Client: The target is the heme utilization carrier protein HutX from Fusobacteriaceae: MKNKINEILVNDEKASLNKIAKELDISMIEVLREAPTVKKYDIEKIDDLFDILRGWEKVFLLVITPSFVLEIQDKFPKGFYAHGFLNFHDKNSTIGGHLSVGKIKEIFLVKDIMFGRESYSIKFFGEDEKEIFAVYVPRNEKKELIEECLESFKSL

My starting binder is a 92-residue minibinder: SEKEKKLLRNMAVDLLTVLINALKVRPNDKEAQDQLKRLIRILEESGIFSEKEIEEMIKEADEDKKLFHIPGAGPEDFLEDIEKKVEKIKSQ

Computed backbone of the complex, before any changes:
């Protein structure tokens, strides 16, 4: 599988991951596991990852369900563990909620290109091999990737 | 260049996929209809792709059932990017 993905990228270095998944007729998680533009992040370090995200000016957060994709741009919130959840509550962010961290099984650091635009994201997958939510490197008002966030992403 | 033409092709197919699938759901969406007509006109008038190549791109987009998403941007932004890329290639 990795060799087939590499062949597509040799012939089209700007192919999106979605295009690769379509051409090979495989799931997105299968592409993410093998694509050279994707790194795995150690799930045991998820709290360290969230602390790094709290250092960003803001995040672009996508919460993904089968019928609804919620997009929020704001500061990544502080949280505390209680009752089996990471409970997000922070006066400096409109983002709040309750995350079952134990249901996150794989974390990917993803470089992608869609619509001719580079995107850099952290994608969180559950045991059903479906994407639960993603955090994107945000853009400024000029639609440019925010440099400090991008450099922080690249250091992961 | 061939790399720039391939990138433009990918950009165009991504947007064709969004617009064609939007019109399958809501055939009378006038904004999507206008955006699709504008995209096809841009590609045809560019001189970068043959008529057959444009037909192949449309067929590829029509056969795609996956919904695309990119945070913070929509079809008008992608049309503008495509227009800029066409002008860049034509100036080479």
């Amino acid at each position: 599988m990795k060799n087939k993905i590499n062949e597509i990228l040799v012939n089209d270095e700007k192919a999106s991951l979605n295009k690769i998944a379509k051409e090979l007729d495989i799931s997105m998680i299968e592409v993410l596991r093998e694509a050279p533009t994707v790194k795995k992040y150690d799930i045991e370090k998820i709290d360290d990852l969230f602390d790094i995200l709290r250092g960003w000016e803001k995040v672009f957060l996508l919460v993904i369900t089968p019928s609804f994709v919620l997009e929020i741009q704001d500061k990544f919130p502080k949280g505390f563990y209680a009752h089996g959840f990471l409970n997000f509550h922070d006066k400096n962010s409109t983002i709040g909620g309750h995350l079952s961290v134990g249901k996150i099984k794989e974390i990917f650091l993803v470089k992608d290109i869609m619509f001719g635009r580079e995107s850099y994201s952290i994608k969180f997958f559950g045991e059903d091999e479906k994407e639960i939510f993603a955090v994107y490197v945000p853009r400024n008002e000029k639609k440019e990737l925010i440099e400090e966030c991008l450099e922080s992403f690249k250091s992961l | 260049s061939e790399k720039e033409k391939k990138l433009l092709r990918n950009m165009a197919v991504d947007l064709l996929t969004v617009l064609i699938n939007a019109l399958k759901v809501r055939p009378n969406d006038k904004e999507a209809q206008d955006q699709l007509k504008r995209l096809i006109r841009i590609l045809e008038e560019s001189g970068i792709f043959s008529e057959k190549e444009i037909e192949e791109m449309i067929k590829e987009a029509d056969e795609d059932k996956k919904l695309f998403h990119i945070p913070g941007a929509g079809p008008e932004d992608f049309l503008e990017d495509i227009e800029k890329k066409v002008e860049k290639i034509k100036s080479q």

Where do they meet?

Consultant: The binder's first helix, a long loop and nearby helices cover the target's Met114, Phe115 and Arg117, strand residues including Leu62, and a polar stretch from Asn11 to Lys22. All structures and binding effects here come from computation, not measurement.

Client: What does glutamate in place of the binder's Lys6 do to affinity?

Consultant: Lowers it, by prediction. Lys6 hydrogen-bonds to the target's Asn11 backbone, and with glutamate no reliable pose emerges. Glutamate probably cannot replace lysine as a donor.

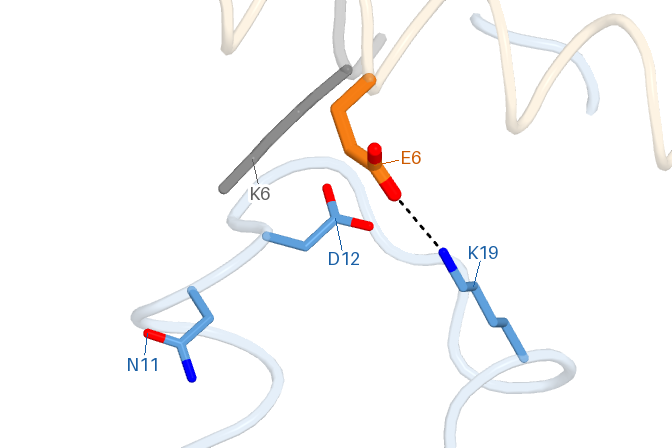
Glutamate in place of Lys6 (old side chain gray, new orange), with the target's Asn11, Asp12 and Lys19 in blue. These views use one predicted model apiece and draw its polar contacts as dashes; the text follows the consensus of the predictions, so the two can differ.

Client: Rate leucine in place of Ile70: helps, hurts or neutral?

Consultant: Helps, in the model, making this the running best. Both residues rest against the target's Phe115 and Arg117, so the contacts don't explain it; leucine's branching may fit better.

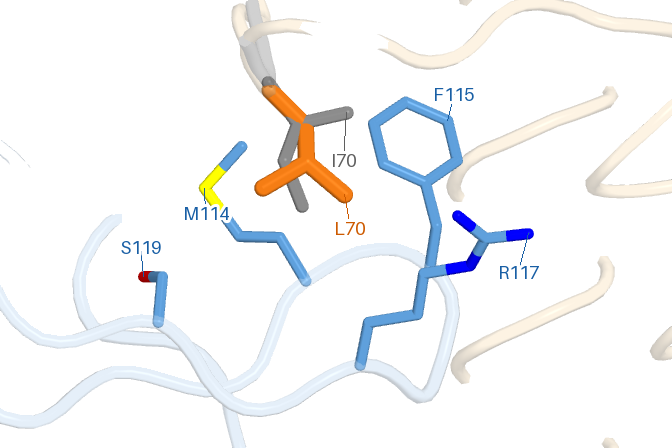
Leucine in place of Ile70, with the target's Phe115 and Arg117.

Client: Up, down or flat: binding with tyrosine in place of Leu7?

Consultant: Predicted down. Tyrosine keeps leucine's contact with the target's Lys14, and adds packing and a backbone hydrogen bond at Gly116. Those gains leave the decline unexplained.

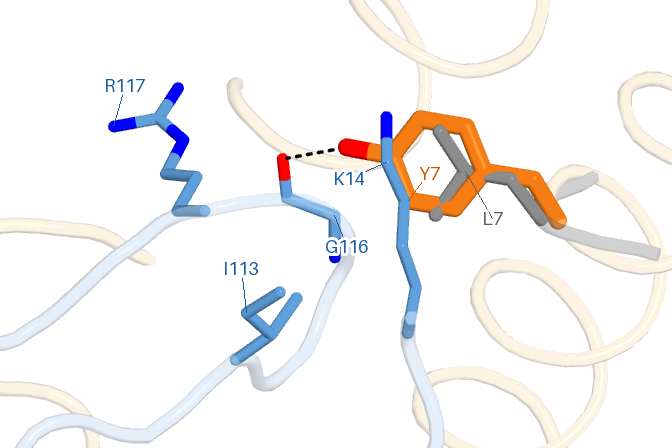
Tyrosine in place of Leu7, with the target's Lys14 and Gly116.

Client: Would I regret ordering proline in place of Asp14 with methionine in place of Asp64?

Consultant: Probably; predicted binding worsens, and the pose becomes uncertain. Asp14 hydrogen-bonds to the target's Phe115 backbone, and Asp64 pairs with its Lys22. Both carboxylates go, and proline may disrupt the first helix, so either substitution could be responsible.

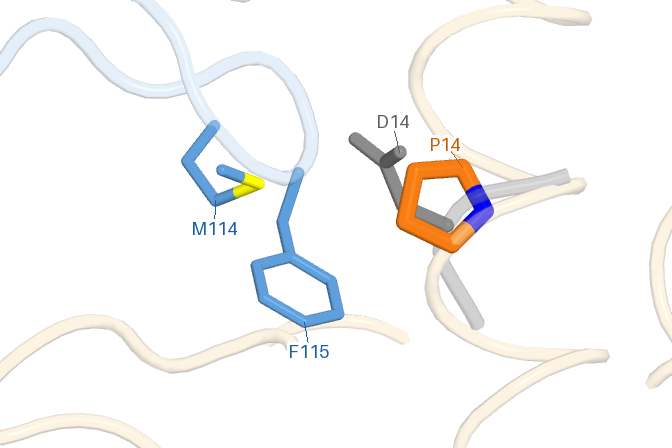
Proline in place of Asp14, with the target's Met114 and Phe115.

Client: What do glutamate in place of Leu7 and proline in place of His69 do together?

Consultant: Nothing meaningful to computed affinity, so neither is kept. Glutamate adds a salt bridge to the target's Lys14, while proline, like histidine, touches its Leu62. Both may be neutral, or they may cancel.

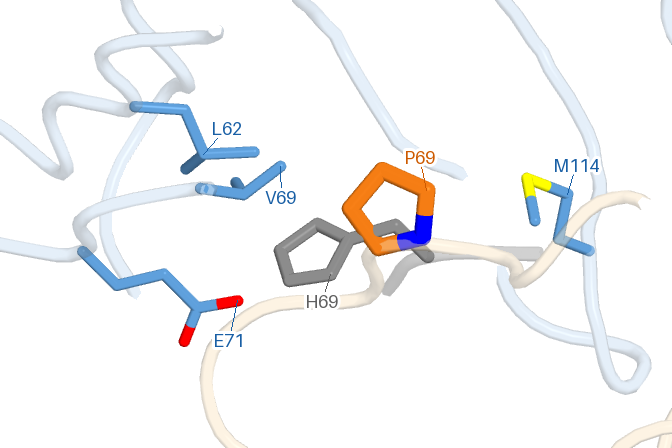
Proline in place of His69, with the target's Leu62, Val69 and Glu71.

Client: How do you rate lysine in place of Met11 with glutamate in place of Leu70?

Consultant: It hurts predicted binding badly, leaving no dependable pose. Both original residues lie against the target's Phe115. Burying charges there is probably costly, though this design cannot divide the blame.

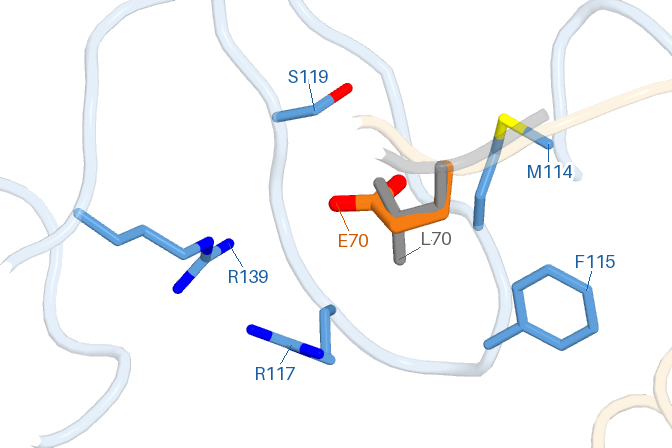
Glutamate in place of Leu70, with the target's Met114, Phe115 and Arg117.

Client: Which way does binding go with glutamate in place of Asp14 and arginine in place of Lys66?

Consultant: Up, by prediction, and both enter the running best. Glutamate keeps the hold on the target's Phe115 and also hydrogen-bonds to Ser16. Where lysine touched the target's Asn18, arginine lies along Ala21 and Lys22, bonds to Ala21's backbone and pairs with Asp25. Longer reach may help either residue.

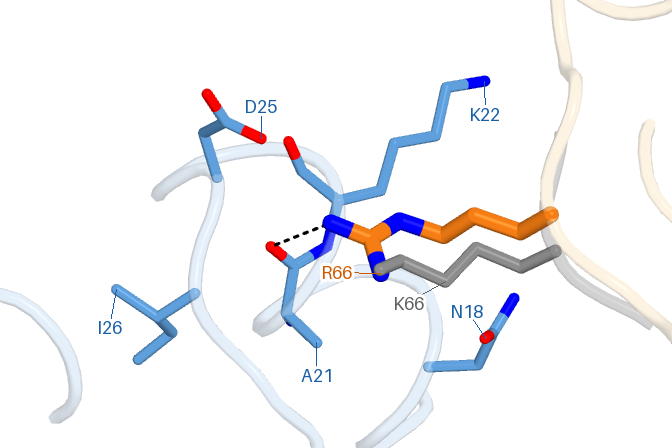
Arginine in place of Lys66, with the target's Asn18, Ala21, Lys22 and Asp25.

Client: Would I regret phenylalanine in place of both Glu14 and Arg66?

Consultant: Probably; modelled binding is far worse, with no trustworthy pose. The rings cannot make glutamate's or arginine's side-chain hydrogen bonds, a likely cause, though neither substitution is isolated.

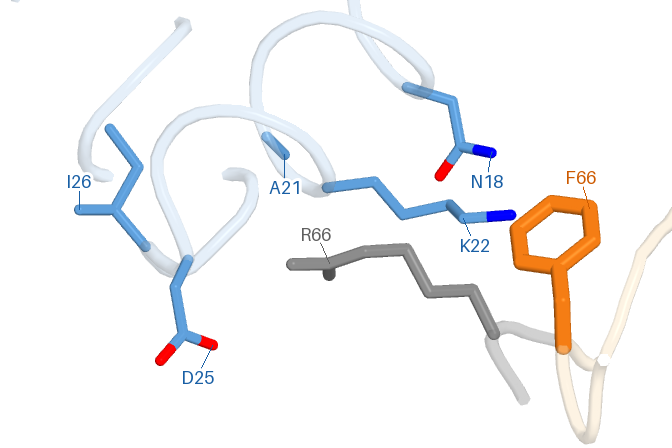
Phenylalanine in place of Arg66, with the target's Ala21, Lys22 and Asp25.

Client: What does phenylalanine in place of Ala73 do to affinity?

Consultant: Raises it, as computed, giving a new running best. Alanine only grazes the target's Arg117; the ring meets Arg117, Arg139 and Lys143, whose long, cationic side chains plausibly suit an aromatic face. The binder's Gly72 backbone also gains a bond to Lys143, and its Glu14 reaches the target's Met114, although its Phe78 leaves Arg117.

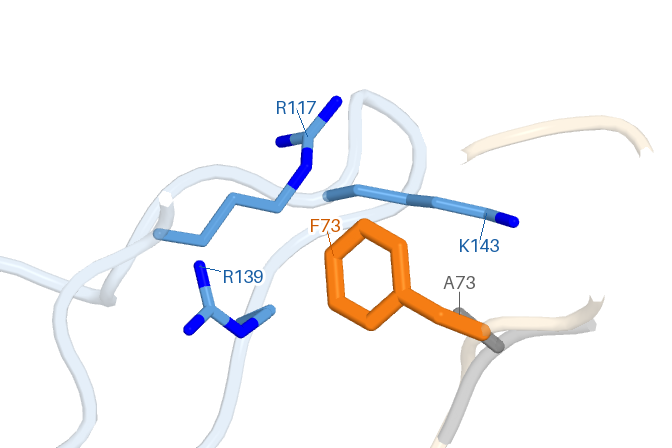
Phenylalanine in place of Ala73, with the target's Arg117, Arg139 and Lys143.

Client: Does aspartate in place of Leu15 help or hurt?

Consultant: Neither, in the model, so leucine stays. Both residues merely brush the target's Phe115, suggesting this position contributes little to the interface.

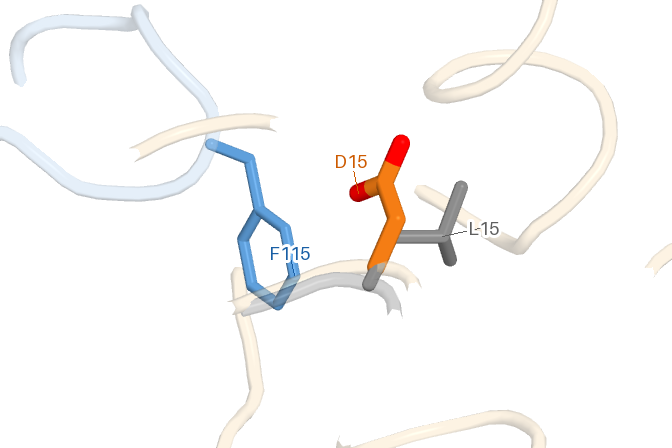
Aspartate in place of Leu15, with the target's Phe115.

Client: Up, down or flat with arginine in place of Glu14?

Consultant: Sharply down, by prediction. Arginine still touches the target's Phe115 but loses glutamate's hydrogen bonds to that backbone and Ser16, plus the Met114 contact. The binder's Val18 and Leu70 also leave Phe115, and its Glu60 loses a bond to the target's Lys22. This site appears to need a hydrogen-bond acceptor.

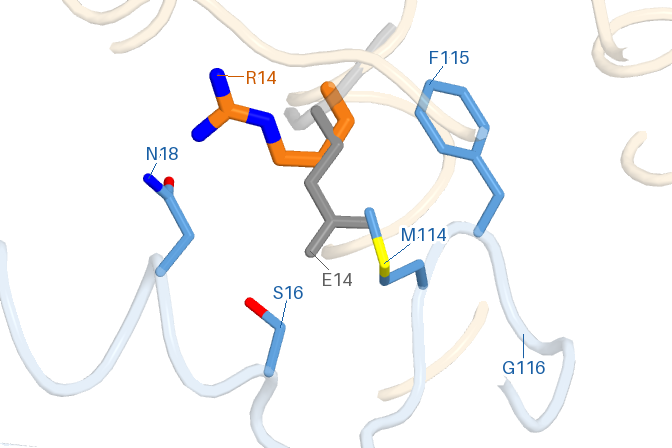
Arginine in place of Glu14, with the target's Ser16, Met114 and Phe115.

Client: Is aspartate in place of Leu70 something I'd regret?

Consultant: Probably; expected binding drops. Aspartate stays against the target's Phe115 but loses leucine's contact with Arg117, despite the opposite charges. Nonpolar packing seems to matter more here.

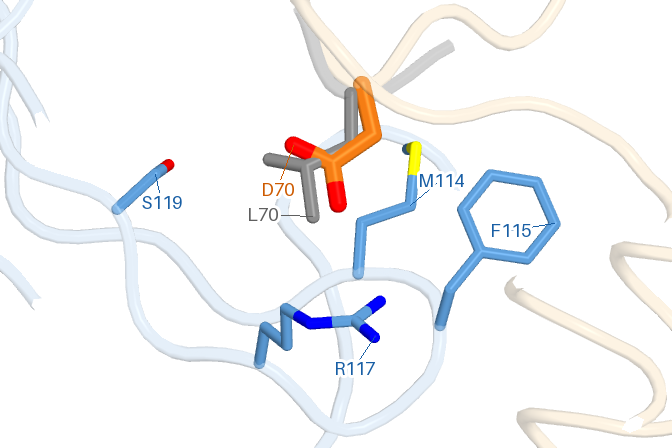
Aspartate in place of Leu70, with the target's Phe115 and Arg117.

Client: What does leucine in place of Met11 do?

Consultant: It lowers predicted affinity. Methionine spans the target's Phe115 and Gly116, whereas leucine reaches only Phe115. A longer, flexible nonpolar chain probably fits better.

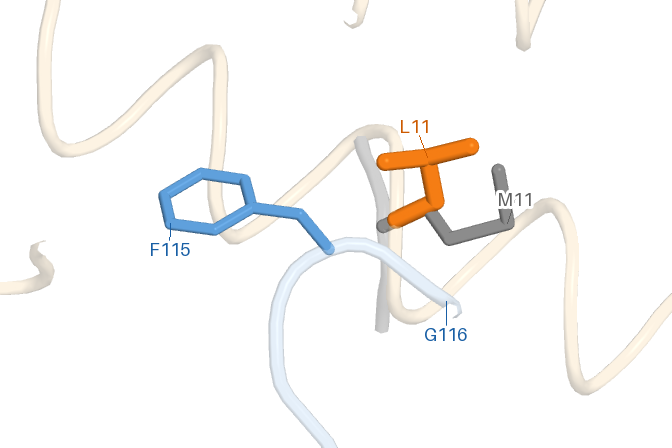
Leucine in place of Met11, with the target's Phe115 and Gly116.

Client: How do you rate tyrosine in place of Phe68?

Consultant: It helps greatly in the model and becomes the running best. Either ring sits against the target's Asn18, Met114 and Phe115, and no hydrogen bond appears for the hydroxyl. The binder's Leu67 and His69 newly touch the target's Ile64 and Val69, respectively, while its Glu60 loses a backbone bond to Lys22. The loop may settle better, but the contacts hardly explain so large a gain.

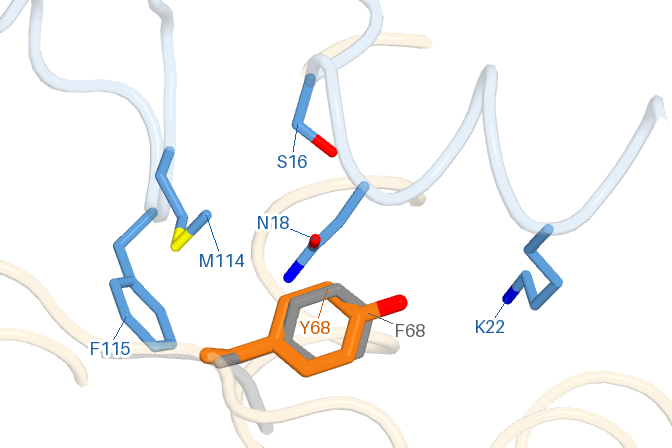
Tyrosine in place of Phe68, with the target's Asn18, Met114 and Phe115.

Client: And binding with tyrosine in place of Leu67: up, down or flat?

Consultant: Predicted flat, so leucine stays. The backbone hydrogen bond to the target's Asn18 survives, but contact with Ile64 goes. The binder's Arg66 and His69 also lose packing on the target's Asn18 and Val69, respectively. These contacts may be dispensable.

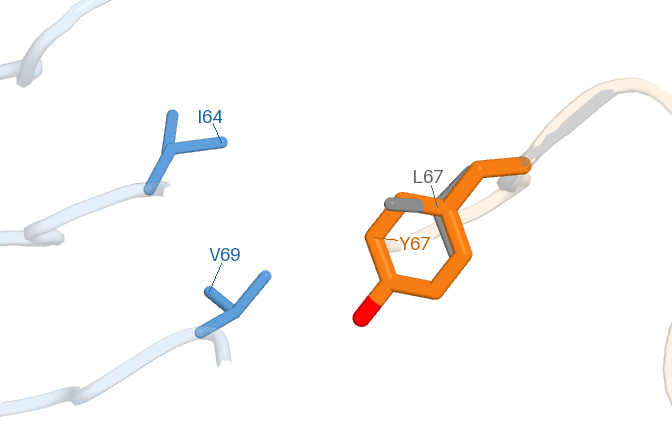
Tyrosine in place of Leu67, with the target's Ile64 and Val69.

Client: Which design is best overall?

Consultant: The one carrying Glu14, Arg66, Tyr68, Leu70 and Phe73, predicted to bind far better than the start, with a confidently modelled interface: SEKEKKLLRNMAVELLTVLINALKVRPNDKEAQDQLKRLIRILEESGIFSEKEIEEMIKEADEDKRLYHLPGFGPEDFLEDIEKKVEKIKSQ

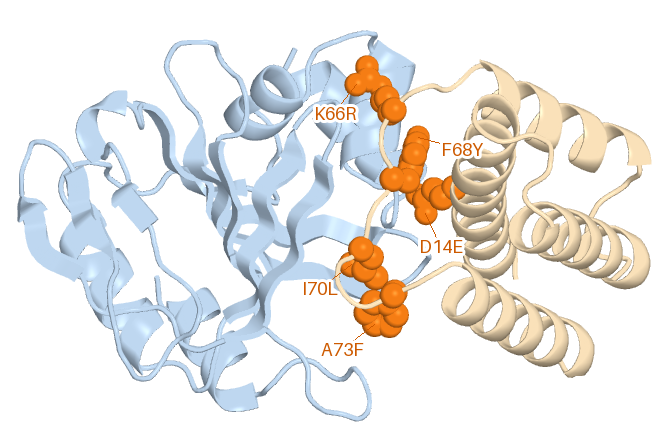
The final complex, with the target pale blue, the binder pale orange and side chains differing from the start as orange spheres.

Client: So what does this target want from a binder?

Consultant: The predictions favor surrounding its Phe115 with methionine at binder position 11, tyrosine at 68 and leucine at 70. They favor an acidic hydrogen-bond acceptor at 14, an aromatic ring at 73 against the target's basic side chains, and lysine at 6. Arginine at 66 suits the target's Ala21 region, though its gain comes only alongside Glu14. The binder's Pro71 and the salt bridges from its Asp77 and Asp81 persist, but their importance is untested. Positions 15 and 67 look more tolerant.

The predictions argue against arginine at 14, acids at 6 or 70, leucine at 11 and tyrosine at 7. Above all, they favor preserving the nonpolar packing and backbone hydrogen bond at the target's Phe115.